Engineer: The target is a DUF2285 domain-containing protein from Sphingomonadaceae, possibly just one domain of it, and the binder is a nanobody.

Target sequence: MNSASFSETLPHCDHVTDYDLSHLRTYLQLLDIAAQGRIDWTEAVYQVFEIEPAEDPVRARRLYDAHLDRARWMTRHGYRQLAAFERTDPRFR

Starting nanobody: QVQLVESGGALVQPGGSLRLSCAASGFTIKYTLVRWYRQAPGKEREWVAGMIVLLGLTSYEDSVKGRFTISRDDARNTVYLQMNSLKPEDTAVYYCNVIDDGLYWGQGTQVTVSS

Structure prediction before any mutation:
């Protein structure tokens, strides 16, 4: 099984990481859902992480909060760093 | 099956316009970073433009700013590169590239700008 392995803790990091690059879809899906304002966090977790929040609500909330927070950092900072590195960064070649 | 298919490449005269398409299947392009690259004969592949599709955040290489524009059509799961004021230096094979949970490339589409 190729699981989308999700870390429950994402260190606050001032640069785009390999984890970020493999989870761009996760970040963007969370941002899209949050912008709609009609779907609560448990439904977002079910849709994005494909886990049942009722089975472990603490873990589910931790996944949600960590990834949404990182997604917002990517919007404010990370994607601009990607644009600056696009010609030279090997992760984009 | 994940696929990217570029289309729209053609022979045009200097000053002309083309619109390239990057159509995705097997995933939702809205939740990706899409980039356009080009490679002219005998040269290294170079980055042309990029877009964080959901957010509409775009960036362009200096030599194409003001002439090239990325856009999207969510209903068709497609990203476009509108190329205006084409110059002979724009002659290349154009590739779309997507960053999702992996790195995916199309096979390329030939653009030739010649009088």

What does the site look like?

Analyst: It is mostly helical. Numbering sequentially along each chain, the target presents hydrophobic Leu24, Leu28 and Tyr79 among charged Arg25, Asp32 and Glu86, with Phe92 on a nearby loop. Every structure and binding outcome here is predicted, and none is measured.

Engineer: All mutations are in the nanobody, and the starting design is our reference. What affinity change is expected from Tyr31 to Phe, Leu55 to Met and Asp101 to Thr?

Analyst: A predicted decrease. In CDR1, Phe31 keeps the ring packing but lacks the hydroxyl that bonds to target Asp32. In CDR2, Met55 holds target Leu28 but loses Thr75 and Tyr79. In CDR3, neutral Thr101 gives up a salt bridge to target Arg25. Any of these could contribute.

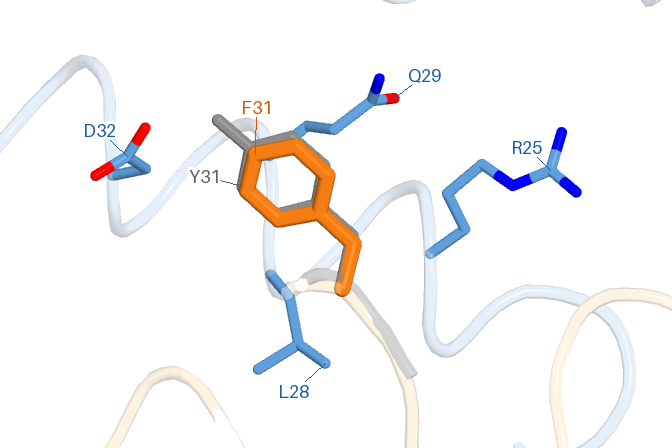
Tyr31 to Phe beside target Arg25, Leu28, Gln29 and Asp32, with the old side chain gray, the new one orange and the target blue. The close-ups each come from a single predicted structure, whose polar contacts are dashed; only those that persist from model to model count as bonds in the text.

Engineer: Briefly, what is the effect of Arg35 to Gly, Leu55 to Pro and Ser59 to Gly?

Analyst: They are expected to diminish binding sharply, and no reliable pose emerges. In the reference, Arg35 lies against target Glu86 and bonds to the Phe92 backbone, while Ser59 only grazes target Ala83. Glycine removes those side chains, and proline may distort CDR2.

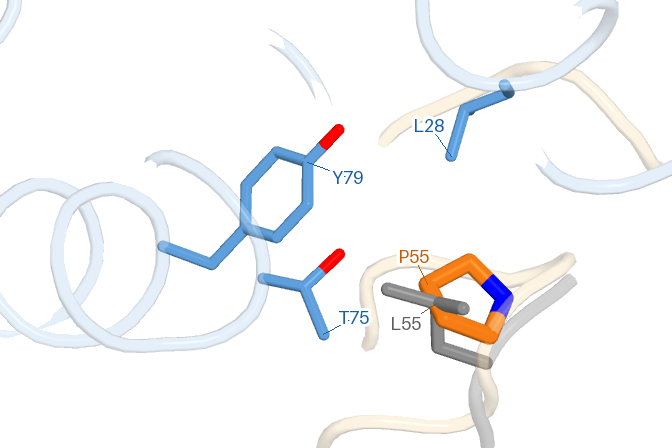
Leu55 to Pro, with target Leu28, Thr75 and Tyr79.

Engineer: Can a mutant with Thr32 to Ser and Leu103 to His out-bind the reference?

Analyst: No, it is predicted to tie, so the reference stays. Either residue at binder position 32 merely brushes target Leu28. His103 reaches target Phe92, where leucine had no steady partner, and binder Leu57 meets target Tyr79, without evident benefit.

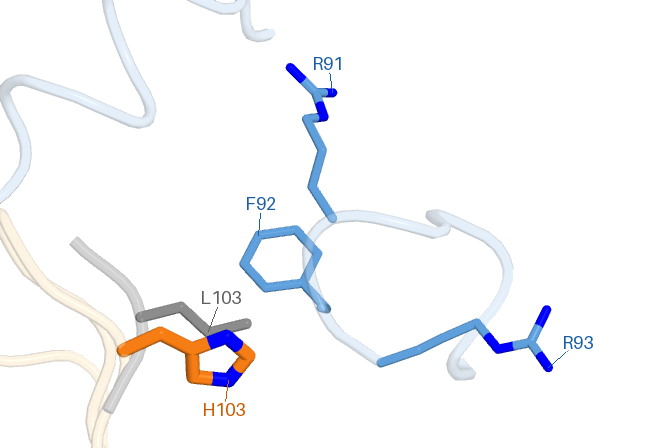
Leu103 to His, with target Arg91, Phe92 and Arg93.

Engineer: Is Leu54 to Thr with Asp100 to Glu and Leu103 to Phe better, worse or the same?

Analyst: Much worse, by prediction. Thr54 still touches target Leu28 and Asp32, Glu100 keeps the salt bridge to target Arg25, and Phe103 adds packing on target Arg91 and Phe92. Binder Leu55 does slip off target Leu28, but the contacts hardly explain so large a drop.

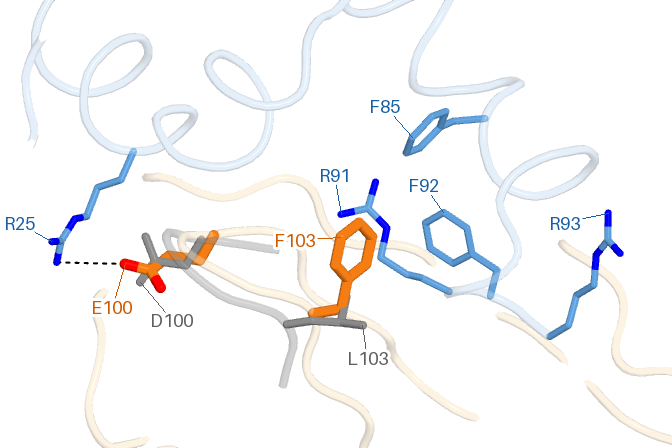
Asp100 to Glu and Leu103 to Phe, with target Arg25, Arg91 and Phe92.

Engineer: How should affinity change with Arg35 to Ile and Asp100 to Asn?

Analyst: A large decrease is predicted, with no dependable placement. The mutations remove a positive charge near target Glu86 and a negative one paired with target Arg25. I cannot separate their effects.

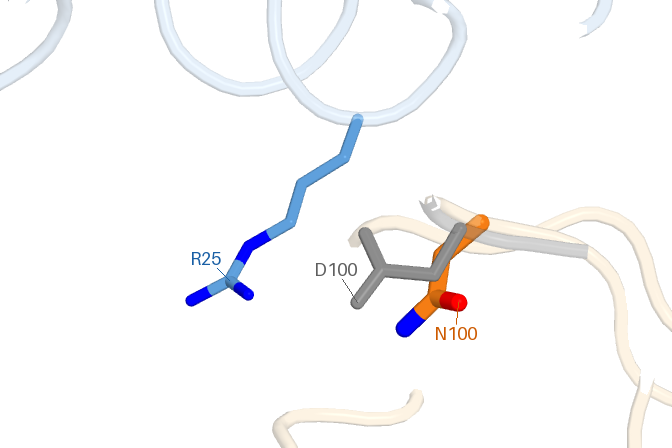
Asp100 to Asn beside target Arg25.

Engineer: What is the expected effect of Tyr31 to Leu and Leu103 to Ser?

Analyst: They are expected to weaken binding greatly. Leu31 loses tyrosine's packing on target Arg25 and its hydrogen bond to Asp32, while Ser103, like leucine, finds no lasting partner. Binder Tyr37 also loses its bond to the target Phe92 backbone. New contacts from binder Leu54 to target Leu31 and binder Leu57 to target Arg80 apparently do not compensate.

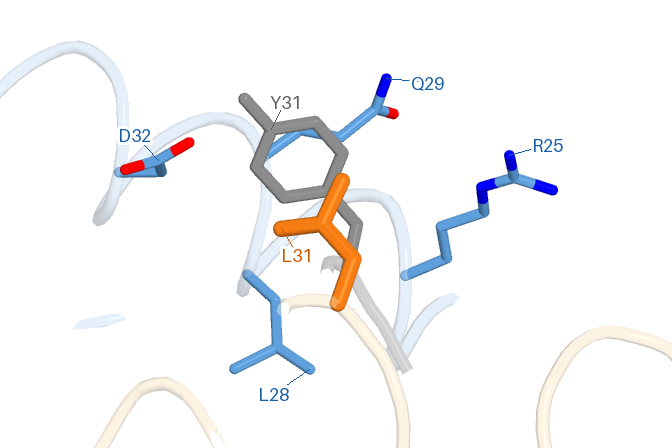
Tyr31 to Leu, with target Arg25, Leu28, Gln29 and Asp32.

Engineer: Can Leu54 to Val with Asp101 to Ser beat the reference?

Analyst: No, it falls short in the prediction. Val54 still packs against target Leu28 and Asp32, but uncharged Ser101 trades the salt bridge to target Arg25 for glancing contact with Leu21 and Ser22. Binder Leu55 also shifts from target Tyr79 to Leu31. Both mutants lacking Asp101 fare worse, which suggests its charge helps.

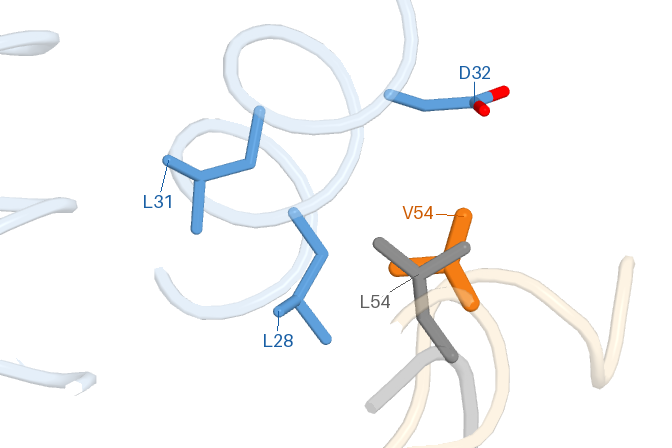
Leu54 to Val, with target Leu28, Leu31 and Asp32.

Engineer: Where do Leu33 to Ile and Leu54 to Lys leave us?

Analyst: Far worse off for predicted binding, and the pose is uncertain. Leu33 only skims target Leu24 and Leu82, whereas Leu54 rests on target Leu28 and Asp32. Lysine might pair with that aspartate, but it would also bring a charge against a hydrophobic surface. Isoleucine's different branching could matter too.

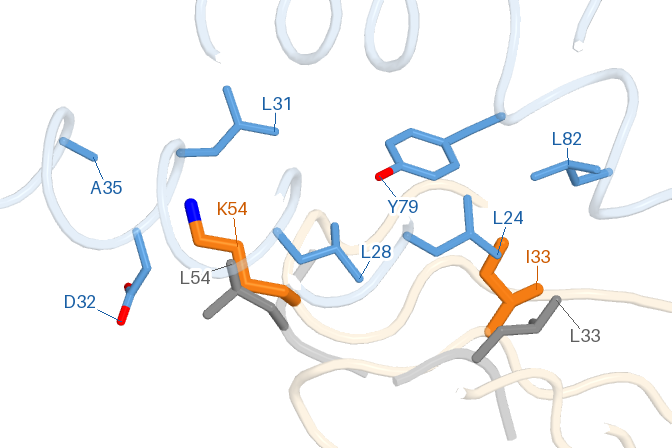
Leu54 to Lys and Leu33 to Ile, with target Leu24, Leu28, Asp32 and Leu82.

Engineer: What affinity change is expected for Tyr31 to Phe with Arg35 to Glu?

Analyst: A computed decrease. Phe31 loses the hydrogen bond to target Asp32 and, this time, the packing on Arg25. Glu35 puts a negative charge near target Glu86, which probably repels it, and framework Trp47 stops packing on that glutamate.

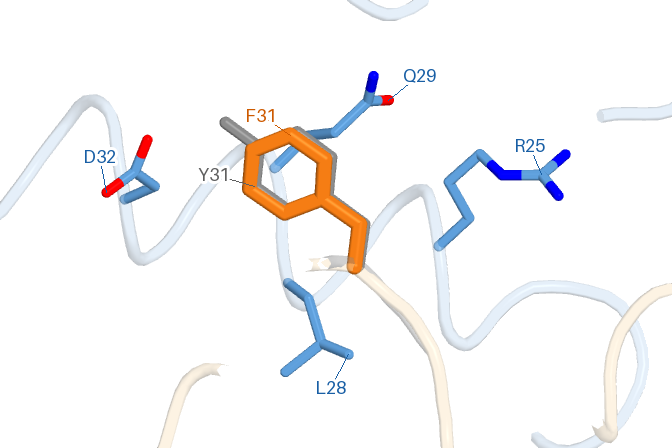
Tyr31 to Phe, with target Arg25, Leu28, Gln29 and Asp32.

Engineer: In short, what do Tyr31 to Arg and Leu54 to Tyr do?

Analyst: They are expected to diminish binding severely, leaving no convincing pose. Both original residues cover target Leu28 and Asp32. Arginine would replace a flat ring with a positive charge near target Arg25, and tyrosine may be too bulky for the leucine's place.

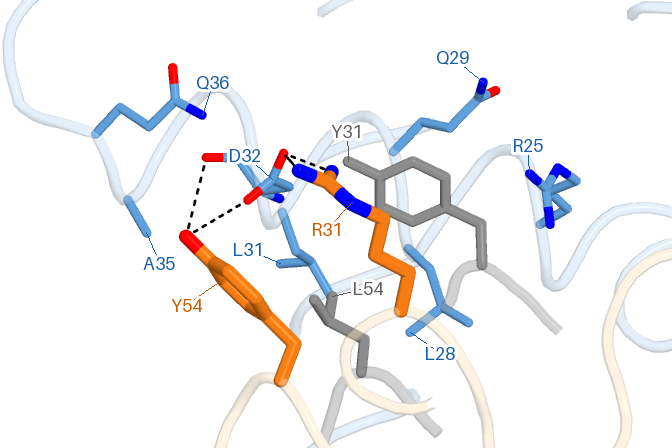
Leu54 to Tyr and Tyr31 to Arg, with target Arg25, Leu28, Leu31 and Asp32.

Engineer: Can Leu57 to Phe with Asp100 to Gly out-bind the reference?

Analyst: Yes, it is predicted to, and this mutant becomes the reference. Neither residue at 57 makes steady contact. Gly100 gives up aspartate's salt bridge to target Arg25 but forms backbone-to-backbone hydrogen bonds with target Leu24 and Arg25. Shedding the side chain plausibly lets CDR3 settle closer to the helix, though Phe57 may contribute too.

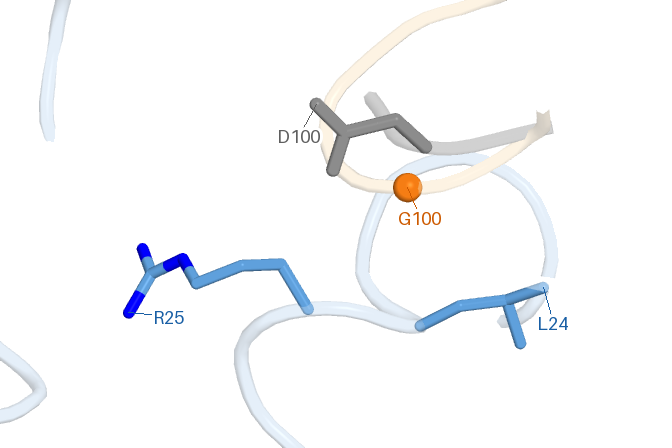
Asp100 to Gly, with target Leu24 and Arg25.

Engineer: Against that reference, is Leu33 to Ile with Ile52 to Arg better, worse or the same?

Analyst: Much worse, as modelled, with no trustworthy pose. Ile52 in CDR2 packs on target Leu28 and Tyr79, where a long, charged arginine probably fits poorly. However, both mutants carrying Ile33 lose a clear pose, so it remains a suspect despite leucine's light contacts there.

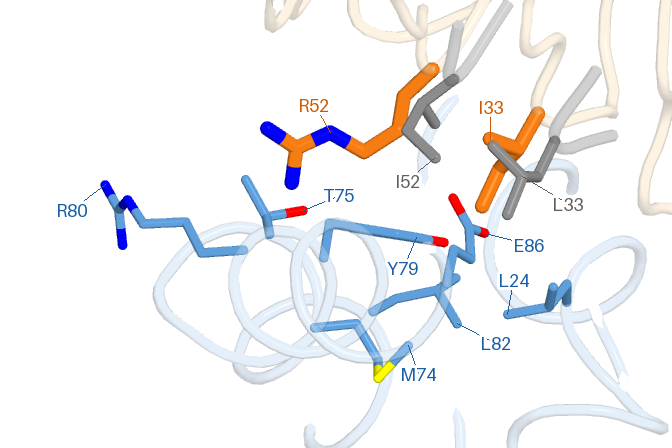
Ile52 to Arg and Leu33 to Ile, with target Leu24, Tyr79, Leu82 and Glu86.

Engineer: What happens to affinity with Arg35 to Lys, Ile52 to Leu and Gly100 to Ala?

Analyst: It is predicted to decrease. Lys35 keeps the packing on target Glu86 and Phe92 and adds a bond to the Leu82 backbone. Leu52 keeps isoleucine's partners, and Ala100 keeps glycine's backbone bonds. Yet binder Leu55 loses target Leu28 and Tyr79, so small changes of shape may disturb neighbouring packing.

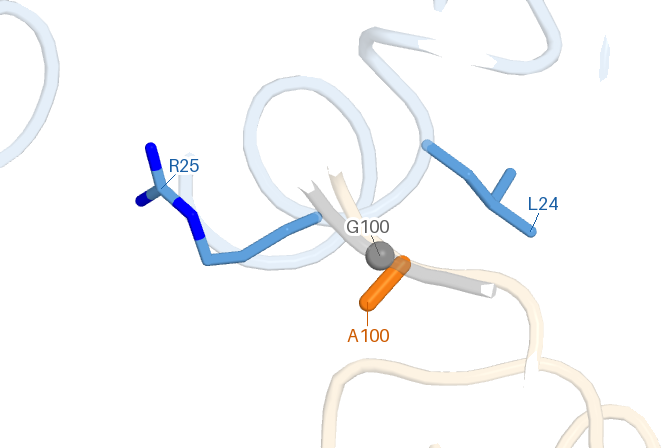
Gly100 to Ala, with target Leu24 and Arg25.

Engineer: What effect is expected from Tyr31 to Ser and Arg35 to Ala?

Analyst: They are expected to reduce binding heavily, and the nanobody has no well-defined placement. Serine has a hydroxyl but lacks tyrosine's reach and its ring over target Leu28. Alanine has neither the length nor the charge that arginine offers target Glu86.

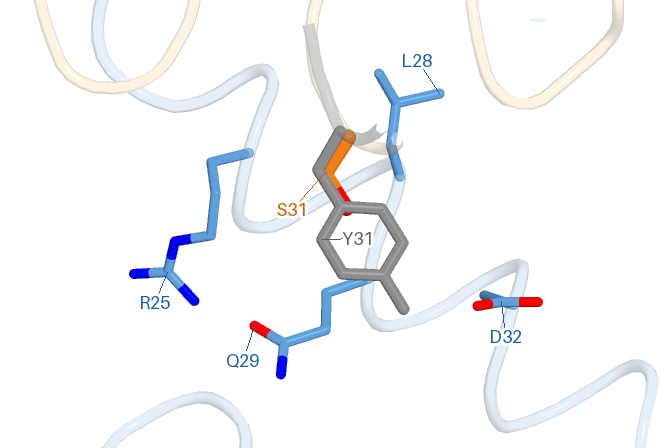
Tyr31 to Ser, overlaid on the reference pose, with target Arg25, Leu28, Gln29 and Asp32.

Engineer: Can Thr32 to Ser with Gly100 to Asp outdo the reference?

Analyst: No, it is predicted to fall short. Ser32 brushes target Leu28 as threonine does. Asp100 regains the salt bridge to target Arg25 but loses the backbone bonds. Since Ser32 appears in the earlier tie, position 100 is the likelier cause, suggesting that close backbone contact is worth more than this charge pair.

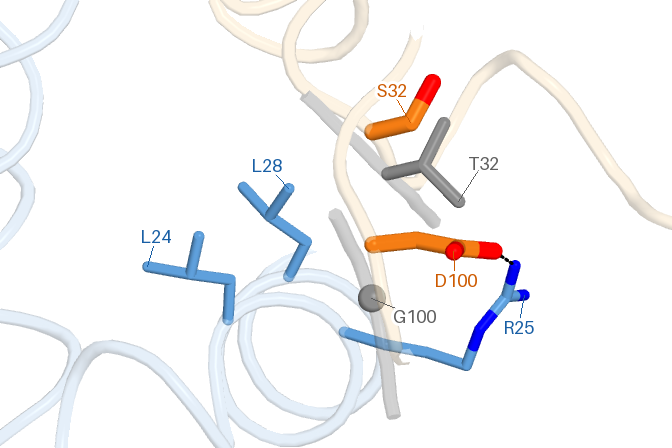
Gly100 to Asp and Thr32 to Ser, with target Leu24, Arg25 and Leu28.

Engineer: How do Leu33 to Tyr, Gly56 to Glu and Gly100 to Asn together compare?

Analyst: About the same in predicted binding, so the reference stays. Tyr33 turns light contacts into packing on target Leu82 and Glu86 and hydrogen-bonds to that glutamate, while binder Tyr37 gains target Arg93. Position 56 has no steady partner before or after. Asn100 loses the backbone bonds, and binder Asp101 loses its salt bridge to target Arg25. Gains and losses may cancel.

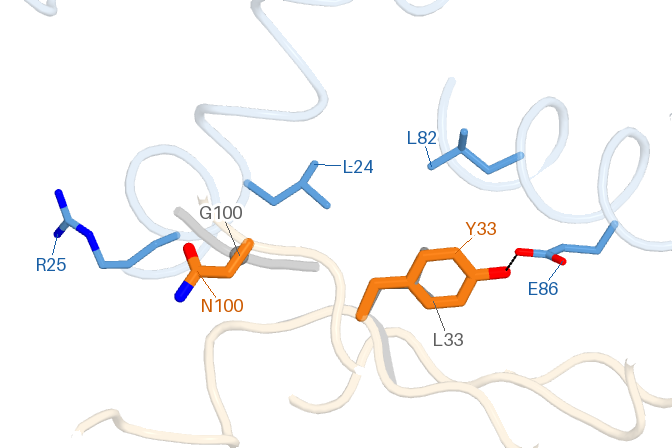
Gly100 to Asn and Leu33 to Tyr, with target Leu24, Arg25, Leu82 and Glu86.

Engineer: What affinity change is expected from Leu33 to Tyr, Gly56 to Glu and Leu103 to Asn?

Analyst: A predicted increase, making this the new reference. Tyr33 packs on target Leu24 and Glu86 and bonds to the glutamate, now with Gly100 retained, although binder Arg35 stops packing on Glu86. Glu56 and Asn103 make no steady contact. Tyrosine's ring and hydroxyl offer the clearest explanation, but no mutant isolates it.

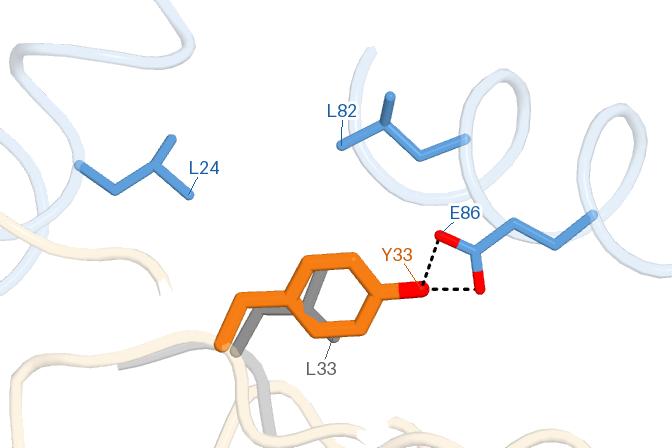
Leu33 to Tyr, with target Leu24, Leu82 and Glu86.

Engineer: Which design is best overall?

Analyst: That one, which carries Leu33 to Tyr, Gly56 to Glu, Leu57 to Phe, Asp100 to Gly and Leu103 to Asn. It is predicted to bind far better than the start, with a confidently modelled interface.

Final nanobody: QVQLVESGGALVQPGGSLRLSCAASGFTIKYTYVRWYRQAPGKEREWVAGMIVLLEFTSYEDSVKGRFTISRDDARNTVYLQMNSLKPEDTAVYYCNVIGDGNYWGQGTQVTVSS

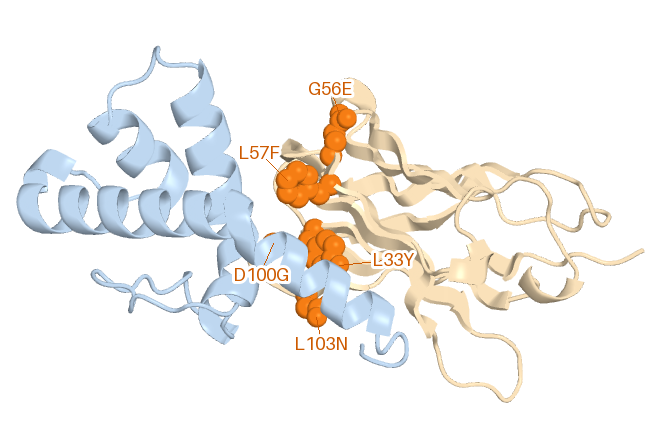
The whole final complex, with the target pale blue, the binder pale orange and side chains that differ from the start as orange spheres.

Engineer: So what does this target want from a binder?

Analyst: The predictions favor hydrophobic cover over target Leu28 and Tyr79, supplied by binder Ile52, Leu54 and Leu55, with Phe57 also reaching Tyr79 in the final model. Around that patch they favor matched polar partners. Target Asp32 takes a hydrogen bond from binder Tyr31 and a salt bridge from Lys30. Target Glu86 takes hydrogen bonds from binder Tyr33 and Trp47 and, in the final model, a salt bridge from Arg35. In CDR3, Ile99 packs on target Leu24, Gly100 bonds to its backbone, and Asp101 pairs with target Arg25.

They disfavor replacing Tyr31, shortening Arg35 or reversing its charge, neutralizing Asp101, restoring aspartate at 100, and putting charges or new shapes at 52, 54 and 55. Extra contact from position 103 shows no clear benefit. Because every mutant combines mutations, each single-position preference remains an inference.